# Design review: a minibinder for an Armatimonas DUF4258 protein

The target is a DUF4258 domain-containing protein from Armatimonas.

Target sequence: MVLQQCDVFSEMGFQKTVHFERRQVQRGIRDQVVILALKFGRRFYEKGGDRVFFLGRRQLPQGIAPQLADRAQGTAVVVSADGSLITTFRNPDFSKTLRHRQ

Starting binder sequence: MLRMIFELFRALDQGGDPRREFRRFFQFMRRRFPRNDRIYQIARRLYEISQQFDDEESEDEALQLLLELLSRLQRDED

Co-folded model of the target and the binder:
Amino acid sequence: MVLQQCDVFSEMGFQKTVHFERRQVQRGIRDQVVILALKFGRRFYEKGGDRVFFLGRRQLPQGIAPQLADRAQGTAVVVSADGSLITTFRNPDFSKTLRHRQ
Amino acid sequence: MLRMIFELFRALDQGGDPRREFRRFFQFMRRRFPRNDRIYQIARRLYEISQQFDDEESEDEALQLLLELLSRLQRDED
Repeated sequence: MVLQQCDVFSEMGFQKTVHFERRQVQRGIRDQVVILALKFGRRFYEKGGDRVFFLGRRQLPQGIAPQLADRAQGTAVVVSADGSLITTFRNPDFSKTLRHRQ
Repeated sequence: MLRMIFELFRALDQGGDPRREFRRFFQFMRRRFPRNDRIYQIARRLYEISQQFDDEESEDEALQLLLELLSRLQRDED
């Protein structure tokens, strides 16, 4: 098992786990995309402090390269209350659910 | 009940036996929501998927449905 803890994620207050990295490789989700989700993603919470960050197209920063935007849109990152990154996955169709208000 | 959703996220990712956790979740949710409620339908679908967890695409569908549940339940509660 390899833990990578000493870079940008640690500076943001998060810790990658070996399991999270495995899910990144399995699902093709690059570190740059995870960072975008953590910075700009819409947040969903529970009382204990666990969170999901969801990076929809509306959360993407202006001026982002189109290829990066396509790879990043629809990415979710699940984070425990203590900052440990639990898992990450893609949900590109979720943004349709967020647009319907009735 | 939001905490239960995060426990299901963990169960999917930790390599344990998620079938038991999804069954417990569905039994809890079926007592609280009517059968025509989208929340009930999602919980039932998650339970059905859990009976067939043998590939990555089933896991991805389950994760996507959990996010939808989280979105709907967080809308409020309060």

No binding was measured; every structure and outcome here is a computed prediction.

## Helix 4 at target Phe89 and Arg27

Round 1 makes Leu63Phe in binder helix 4, where the leucine packs against target Phe89. The bottom line is much poorer predicted binding than the starting design, our initial reference. Phe63 still meets Phe89, but binder helix 1 loses contact with target Val78 and Ile86. The larger ring may shift how the binder sits.

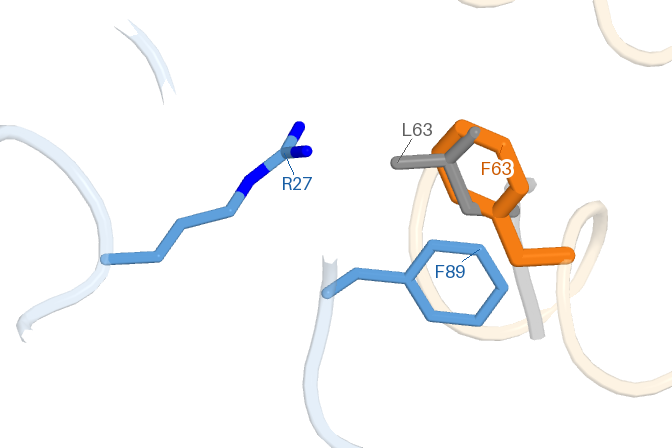
Leu63Phe beside target Arg27 and Phe89, with the old side chain gray, the new one orange and target residues blue. Each close-up shows one of several predicted models, with close polar atoms joined by dashes; some don't hold up in repeat predictions, and the text doesn't count them.

Round 2 tries Gln64Leu. The binder's glutamine lies against target Phe89 and Asn91 and hydrogen-bonds to the backbone of Arg90. Set against the reference, the variant is predicted to bind more weakly. Leu64 contacts target Phe94 and Thr97 instead, and helix 1 loses some packing. Leucine's side chain cannot hydrogen-bond, and its new contacts apparently do not compensate.

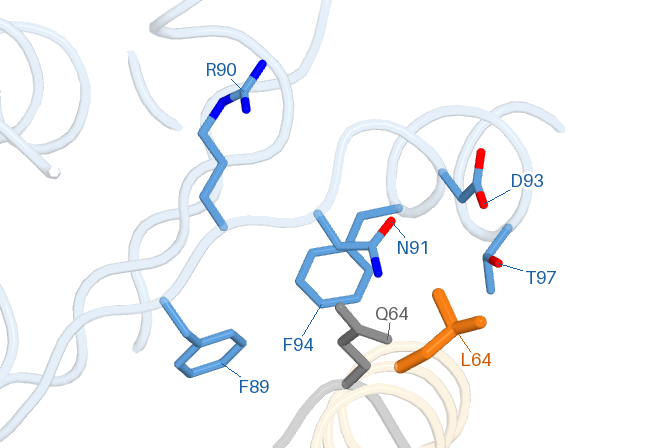
Gln64Leu with target Phe89, Arg90, Asn91, Phe94 and Thr97.

In round 3, Glu59Val replaces a binder residue that forms salt bridges with target Arg23 and Arg27. The prediction flags a large affinity loss. Val59 only grazes Arg27, and binder Gln64 loses its hydrogen bond to target Arg90. The two arginines probably need an acidic partner here.

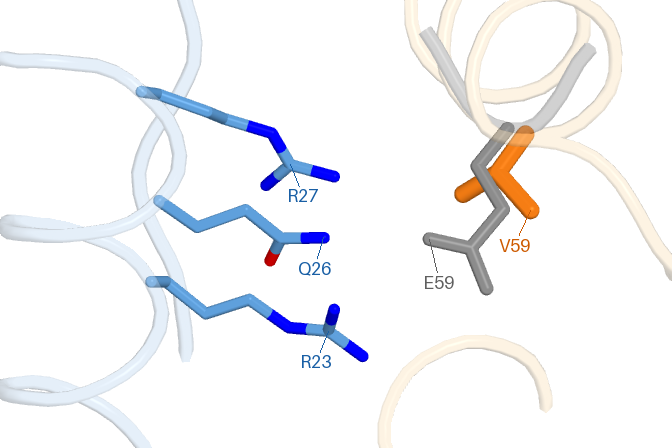
Glu59Val with target Arg23, Gln26 and Arg27.

## A binder loop and the face around target Phe44

Round 4 makes Asp37Ser at a binder loop position with no consistent target contact. Bearing this mutation, the binder is predicted to bind more strongly, and it becomes the reference. Ser37 makes no lasting contact either, so the contacts do not explain the gain.

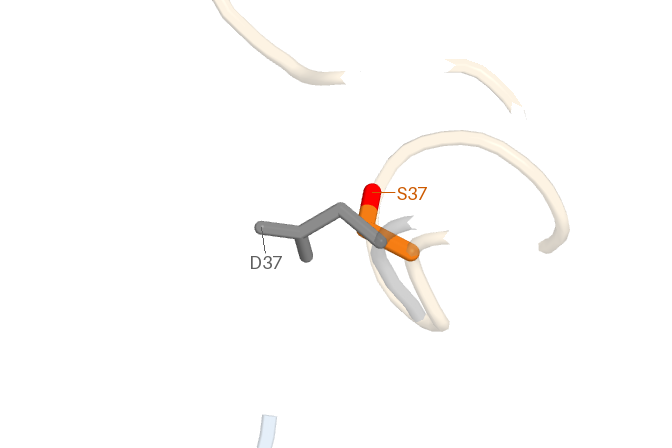
Asp37Ser, with no target residue near enough to show.

Round 5 tests Ser71Ala in binder helix 4, where the serine sits against target Phe44, Phe94 and Leu98. Benchmarked against the reference, the variant ranks higher for predicted binding and is carried forward. Ala71 keeps the same neighbors. A methyl group likely suits this nonpolar patch better than a hydroxyl, and alanine also favors a helix.

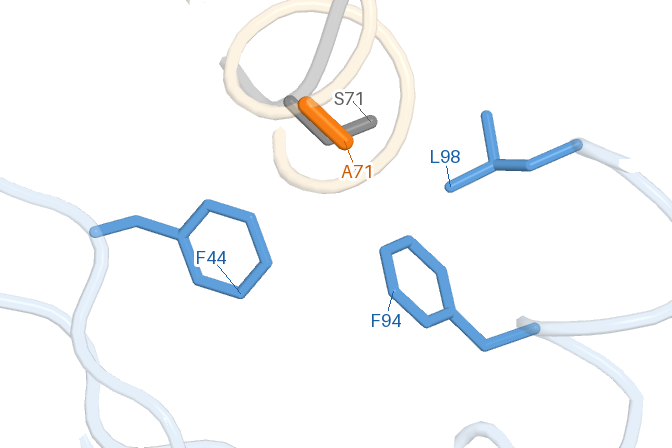
Ser71Ala with target Phe44, Phe94 and Leu98.

Round 6 introduces Gln74His. The binder's glutamine touches target Phe44 and hydrogen-bonds to the backbone of Tyr45. The upshot is essentially unaffected predicted binding, so Gln74 stays. Histidine keeps both interactions and adds packing on Tyr45, which suggests that either polar side chain can serve.

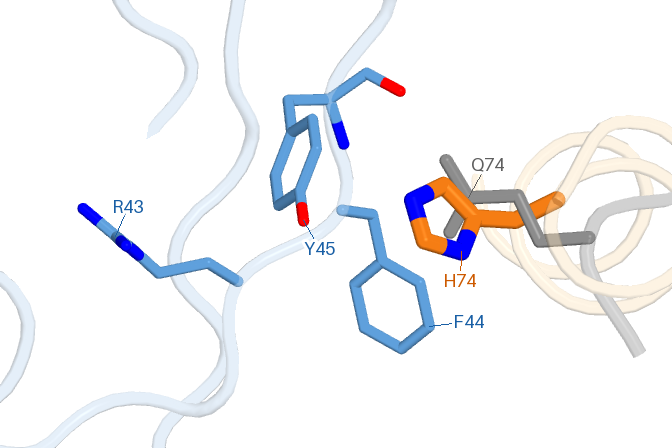
Gln74His with target Arg43, Phe44 and Tyr45.

Round 7, Leu67Lys, alters a binder leucine nestled among target Phe44, Val52, Phe54, Phe89 and Phe94. The variant is predicted to bind far more weakly than the reference. The model cannot place it with confidence, so its contacts are unknown. Burying a charge among these nonpolar side chains is the likely cost.

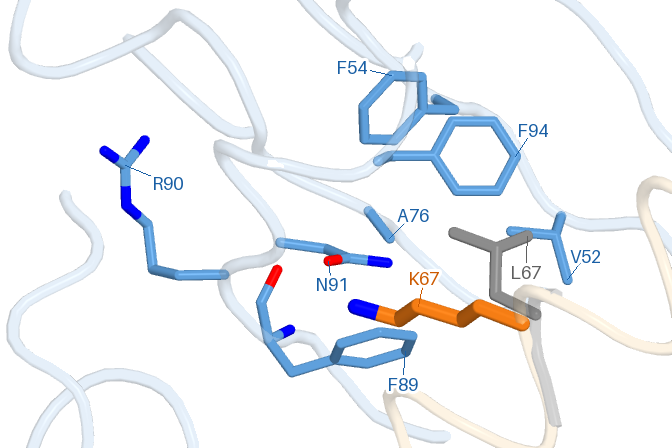
Leu67Lys overlaid on the reference pose, with target Val52, Phe54, Phe89 and Phe94.

Round 8 makes Leu70Gln one helical turn along, where the binder's leucine rests on target Phe44 and Val52. The flag here is a large predicted drop in affinity. Again no reliable bound arrangement emerges. A polar amide is probably a poor match for this hydrophobic surface.

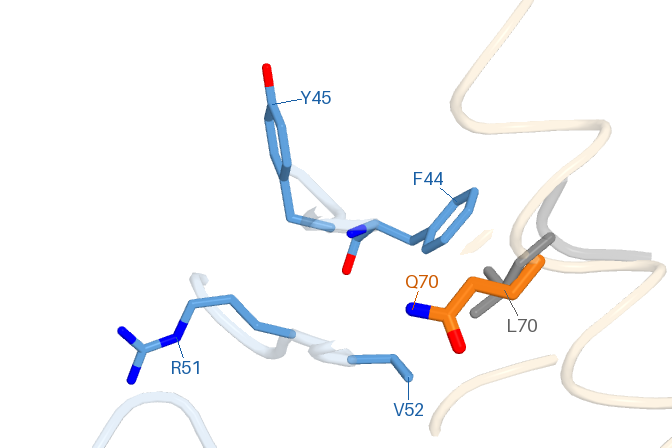
Leu70Gln overlaid on the reference pose, with target Phe44, Tyr45, Arg51 and Val52.

## Helix 1 and the target's helices

Round 9 tries Asp13Leu in binder helix 1. In the reference, the aspartate makes a salt bridge and a backbone hydrogen bond with target Arg23 and touches Ile86. With this mutation, the binder is expected to hold the target less strongly. Leu13 lies against target His19 and Ile86, while binder Leu2, Phe6 and Leu12 lose their links to target Glu46, Val78 and Arg23, respectively. The branched side chain may nudge helix 1 out of place.

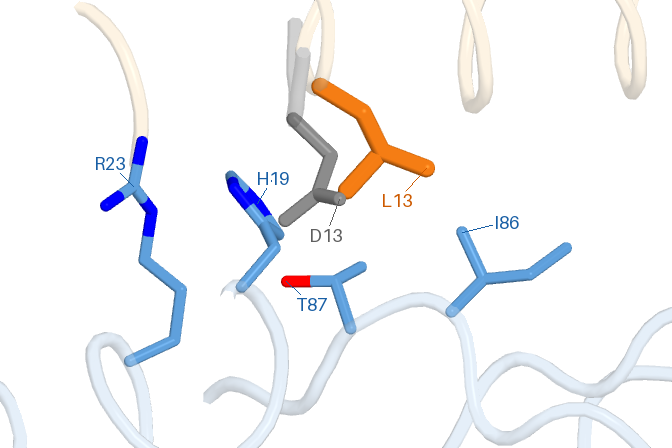
Asp13Leu with target His19, Arg23, Ile86 and Thr87.

Round 10 shortens a binder side chain that leans on target Gln26, with Glu56Asp. The variant ranks about level with the reference for predicted binding and is not kept. Asp56 hydrogen-bonds to Gln26, but this probably exposed bond may offer little over bonding to water.

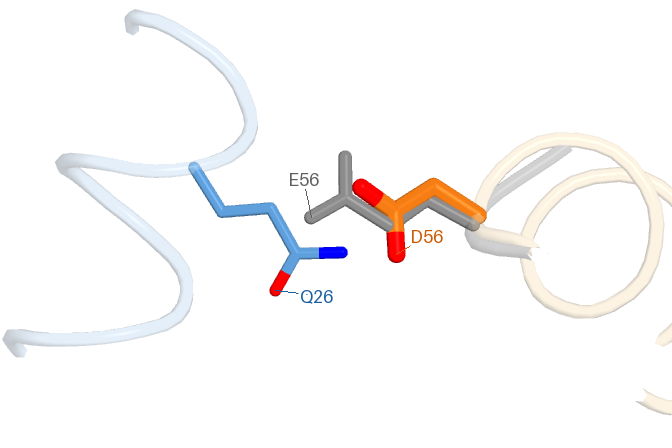
Glu56Asp beside target Gln26.

Round 11 tests Arg72Gln. The binder's arginine hydrogen-bonds to the backbone of target Thr97 and His100 and packs against Leu98. The result is poorer predicted binding. Gln72 keeps no stable target contact, and binder Ala71 loses touch with Leu98. Glutamine likely lacks the reach to engage this stretch of the target.

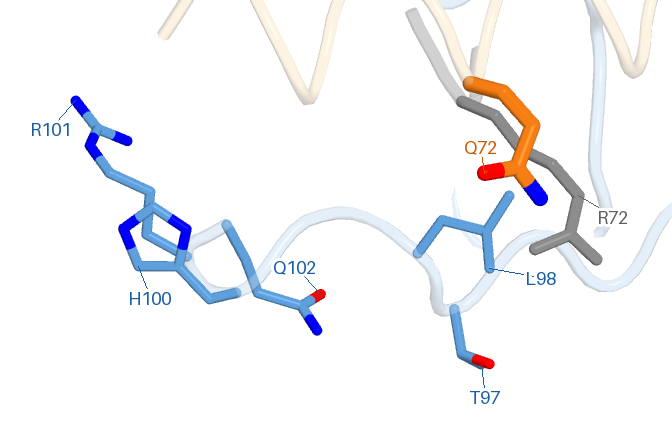
Arg72Gln with target Thr97, Leu98, His100 and Arg101.

Round 12 makes Phe6Leu in binder helix 1, where the ring contacts target Tyr45, Glu46, Asp50, Arg51, Val52 and Val78. Compared with the reference, the variant is predicted to bind much more weakly. Its placement on the target is uncertain. Leucine is hydrophobic too, so the ring's size and flat shape are probably what matter.

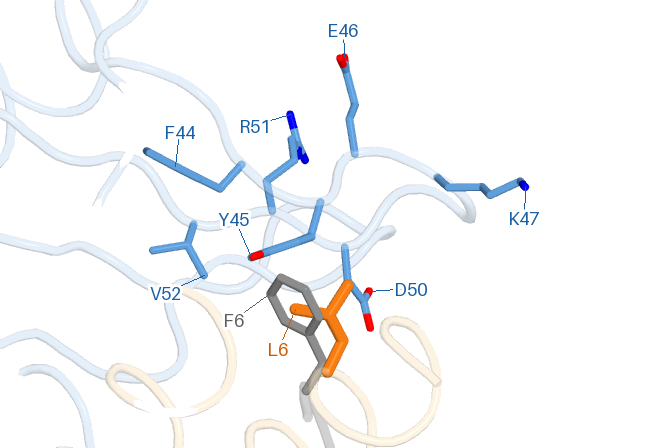
Phe6Leu with target Tyr45, Glu46, Asp50, Arg51 and Val52.

Round 13, Asp13Ala, returns to the binder aspartate that pairs with target Arg23 and touches Ile86. The prediction flags an affinity gain, and the variant becomes the reference. Ala13 packs against target His19 and hydrogen-bonds to it through the backbone. The Arg23 salt bridge is gone, as are the contacts of binder Leu12 with Arg23 and binder Glu56 with target Gln26. Since both leucine and alanine remove the charge, their opposite outcomes suggest that size matters more here than the salt bridge.

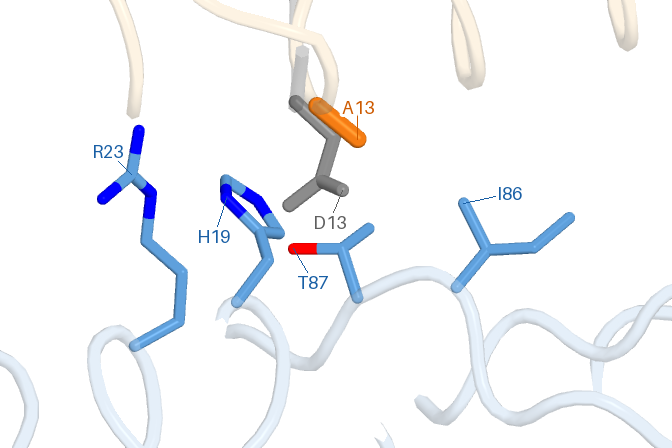
Asp13Ala with target His19, Arg23, Ile86 and Thr87.

## Polar edges and positions off the interface

Round 14 tries Gln64Arg, at the binder glutamine that touches target Phe89 and Asn91 and bonds to the Arg90 backbone. Bearing arginine, the binder has about the same predicted binding strength, so Gln64 remains. Arg64 preserves all these interactions. Together with Gln64Leu, this points to a need for a long hydrogen-bond donor.

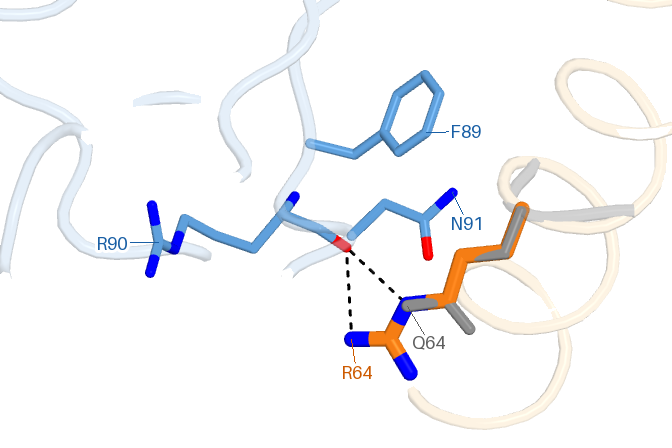
Gln64Arg with target Phe89, Arg90 and Asn91.

Round 15 makes Pro18Ile in binder helix 2, where the proline has no regular target partner. The variant ranks roughly equal to the reference in predicted binding and is set aside. Ile18 also stays clear of the target. Binder Ala13 trades packing on target His19 for Ile86, and binder Glu56 regains target Gln26, apparently to little effect.

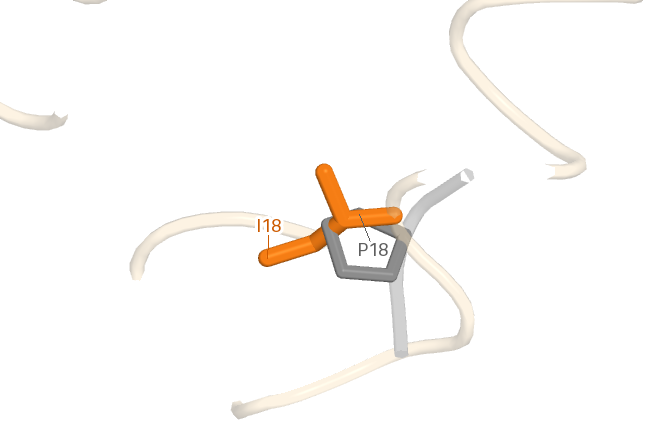
Pro18Ile, with no target residue close enough to draw.

Round 16 tests Asp55Asn at a binder loop residue without persistent target contact. The bottom line is little change in predicted binding, and Asp55 stays. Asn55 finds no steady partner either, so the charge here seems unimportant.

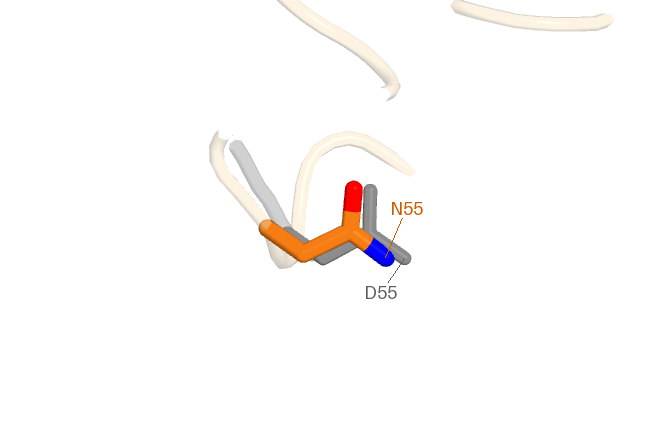
Asp55Asn, with no target residue in range.

Round 17 applies Gln74His to the current reference, whose glutamine still touches target Phe44 and bonds to the Tyr45 backbone. Variant and reference are predicted to bind about equally, so the mutation is not adopted. As in round 6, histidine retains both interactions, and its extra packing on Tyr45 appears to add little.

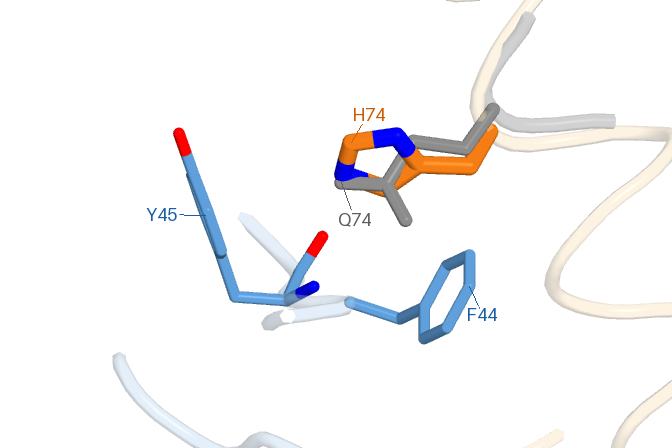
Gln74His with target Phe44 and Tyr45.

## What the target wants

The best design carries Asp13Ala + Asp37Ser + Ser71Ala. It is predicted to bind far better than the starting design, with a confidently modelled interface.

Final binder sequence: MLRMIFELFRALAQGGDPRREFRRFFQFMRRRFPRNSRIYQIARRLYEISQQFDDEESEDEALQLLLELLARLQRDED

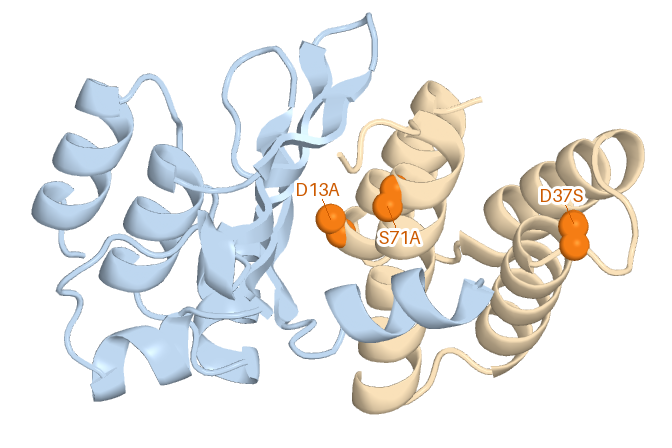
The final complex, with the target pale blue, the binder pale orange and side chains that differ from the start as orange spheres.

The predictions favor a closely fitted hydrophobic center, supplied by binder helices 1 and 4. Binder position 6 needs its aromatic ring beside target Val52 and Val78. Leu63, Leu67 and Leu70 cover the target surface formed by Phe44, Val52, Phe54 and Phe89. Alanine is preferred to serine at binder position 71, against target Phe44, Phe94 and Leu98, and to aspartate or leucine at 13, beside target His19.

Around that center, the predictions favor an acid at binder position 59 for target Arg23 and Arg27. They also favor donors that reach the target backbone: glutamine or arginine at 64, arginine at 72, and glutamine or histidine at 74. Serine at binder position 37 helps without an evident contact, while the mutations tried at 18, 55 and 56 make little difference.

The changes to avoid, by these predictions, are charged or polar residues at binder positions 67 and 70, extra bulk at 13 and 63, a smaller side chain at 6, and loss of the polar interactions at 59, 64 and 72.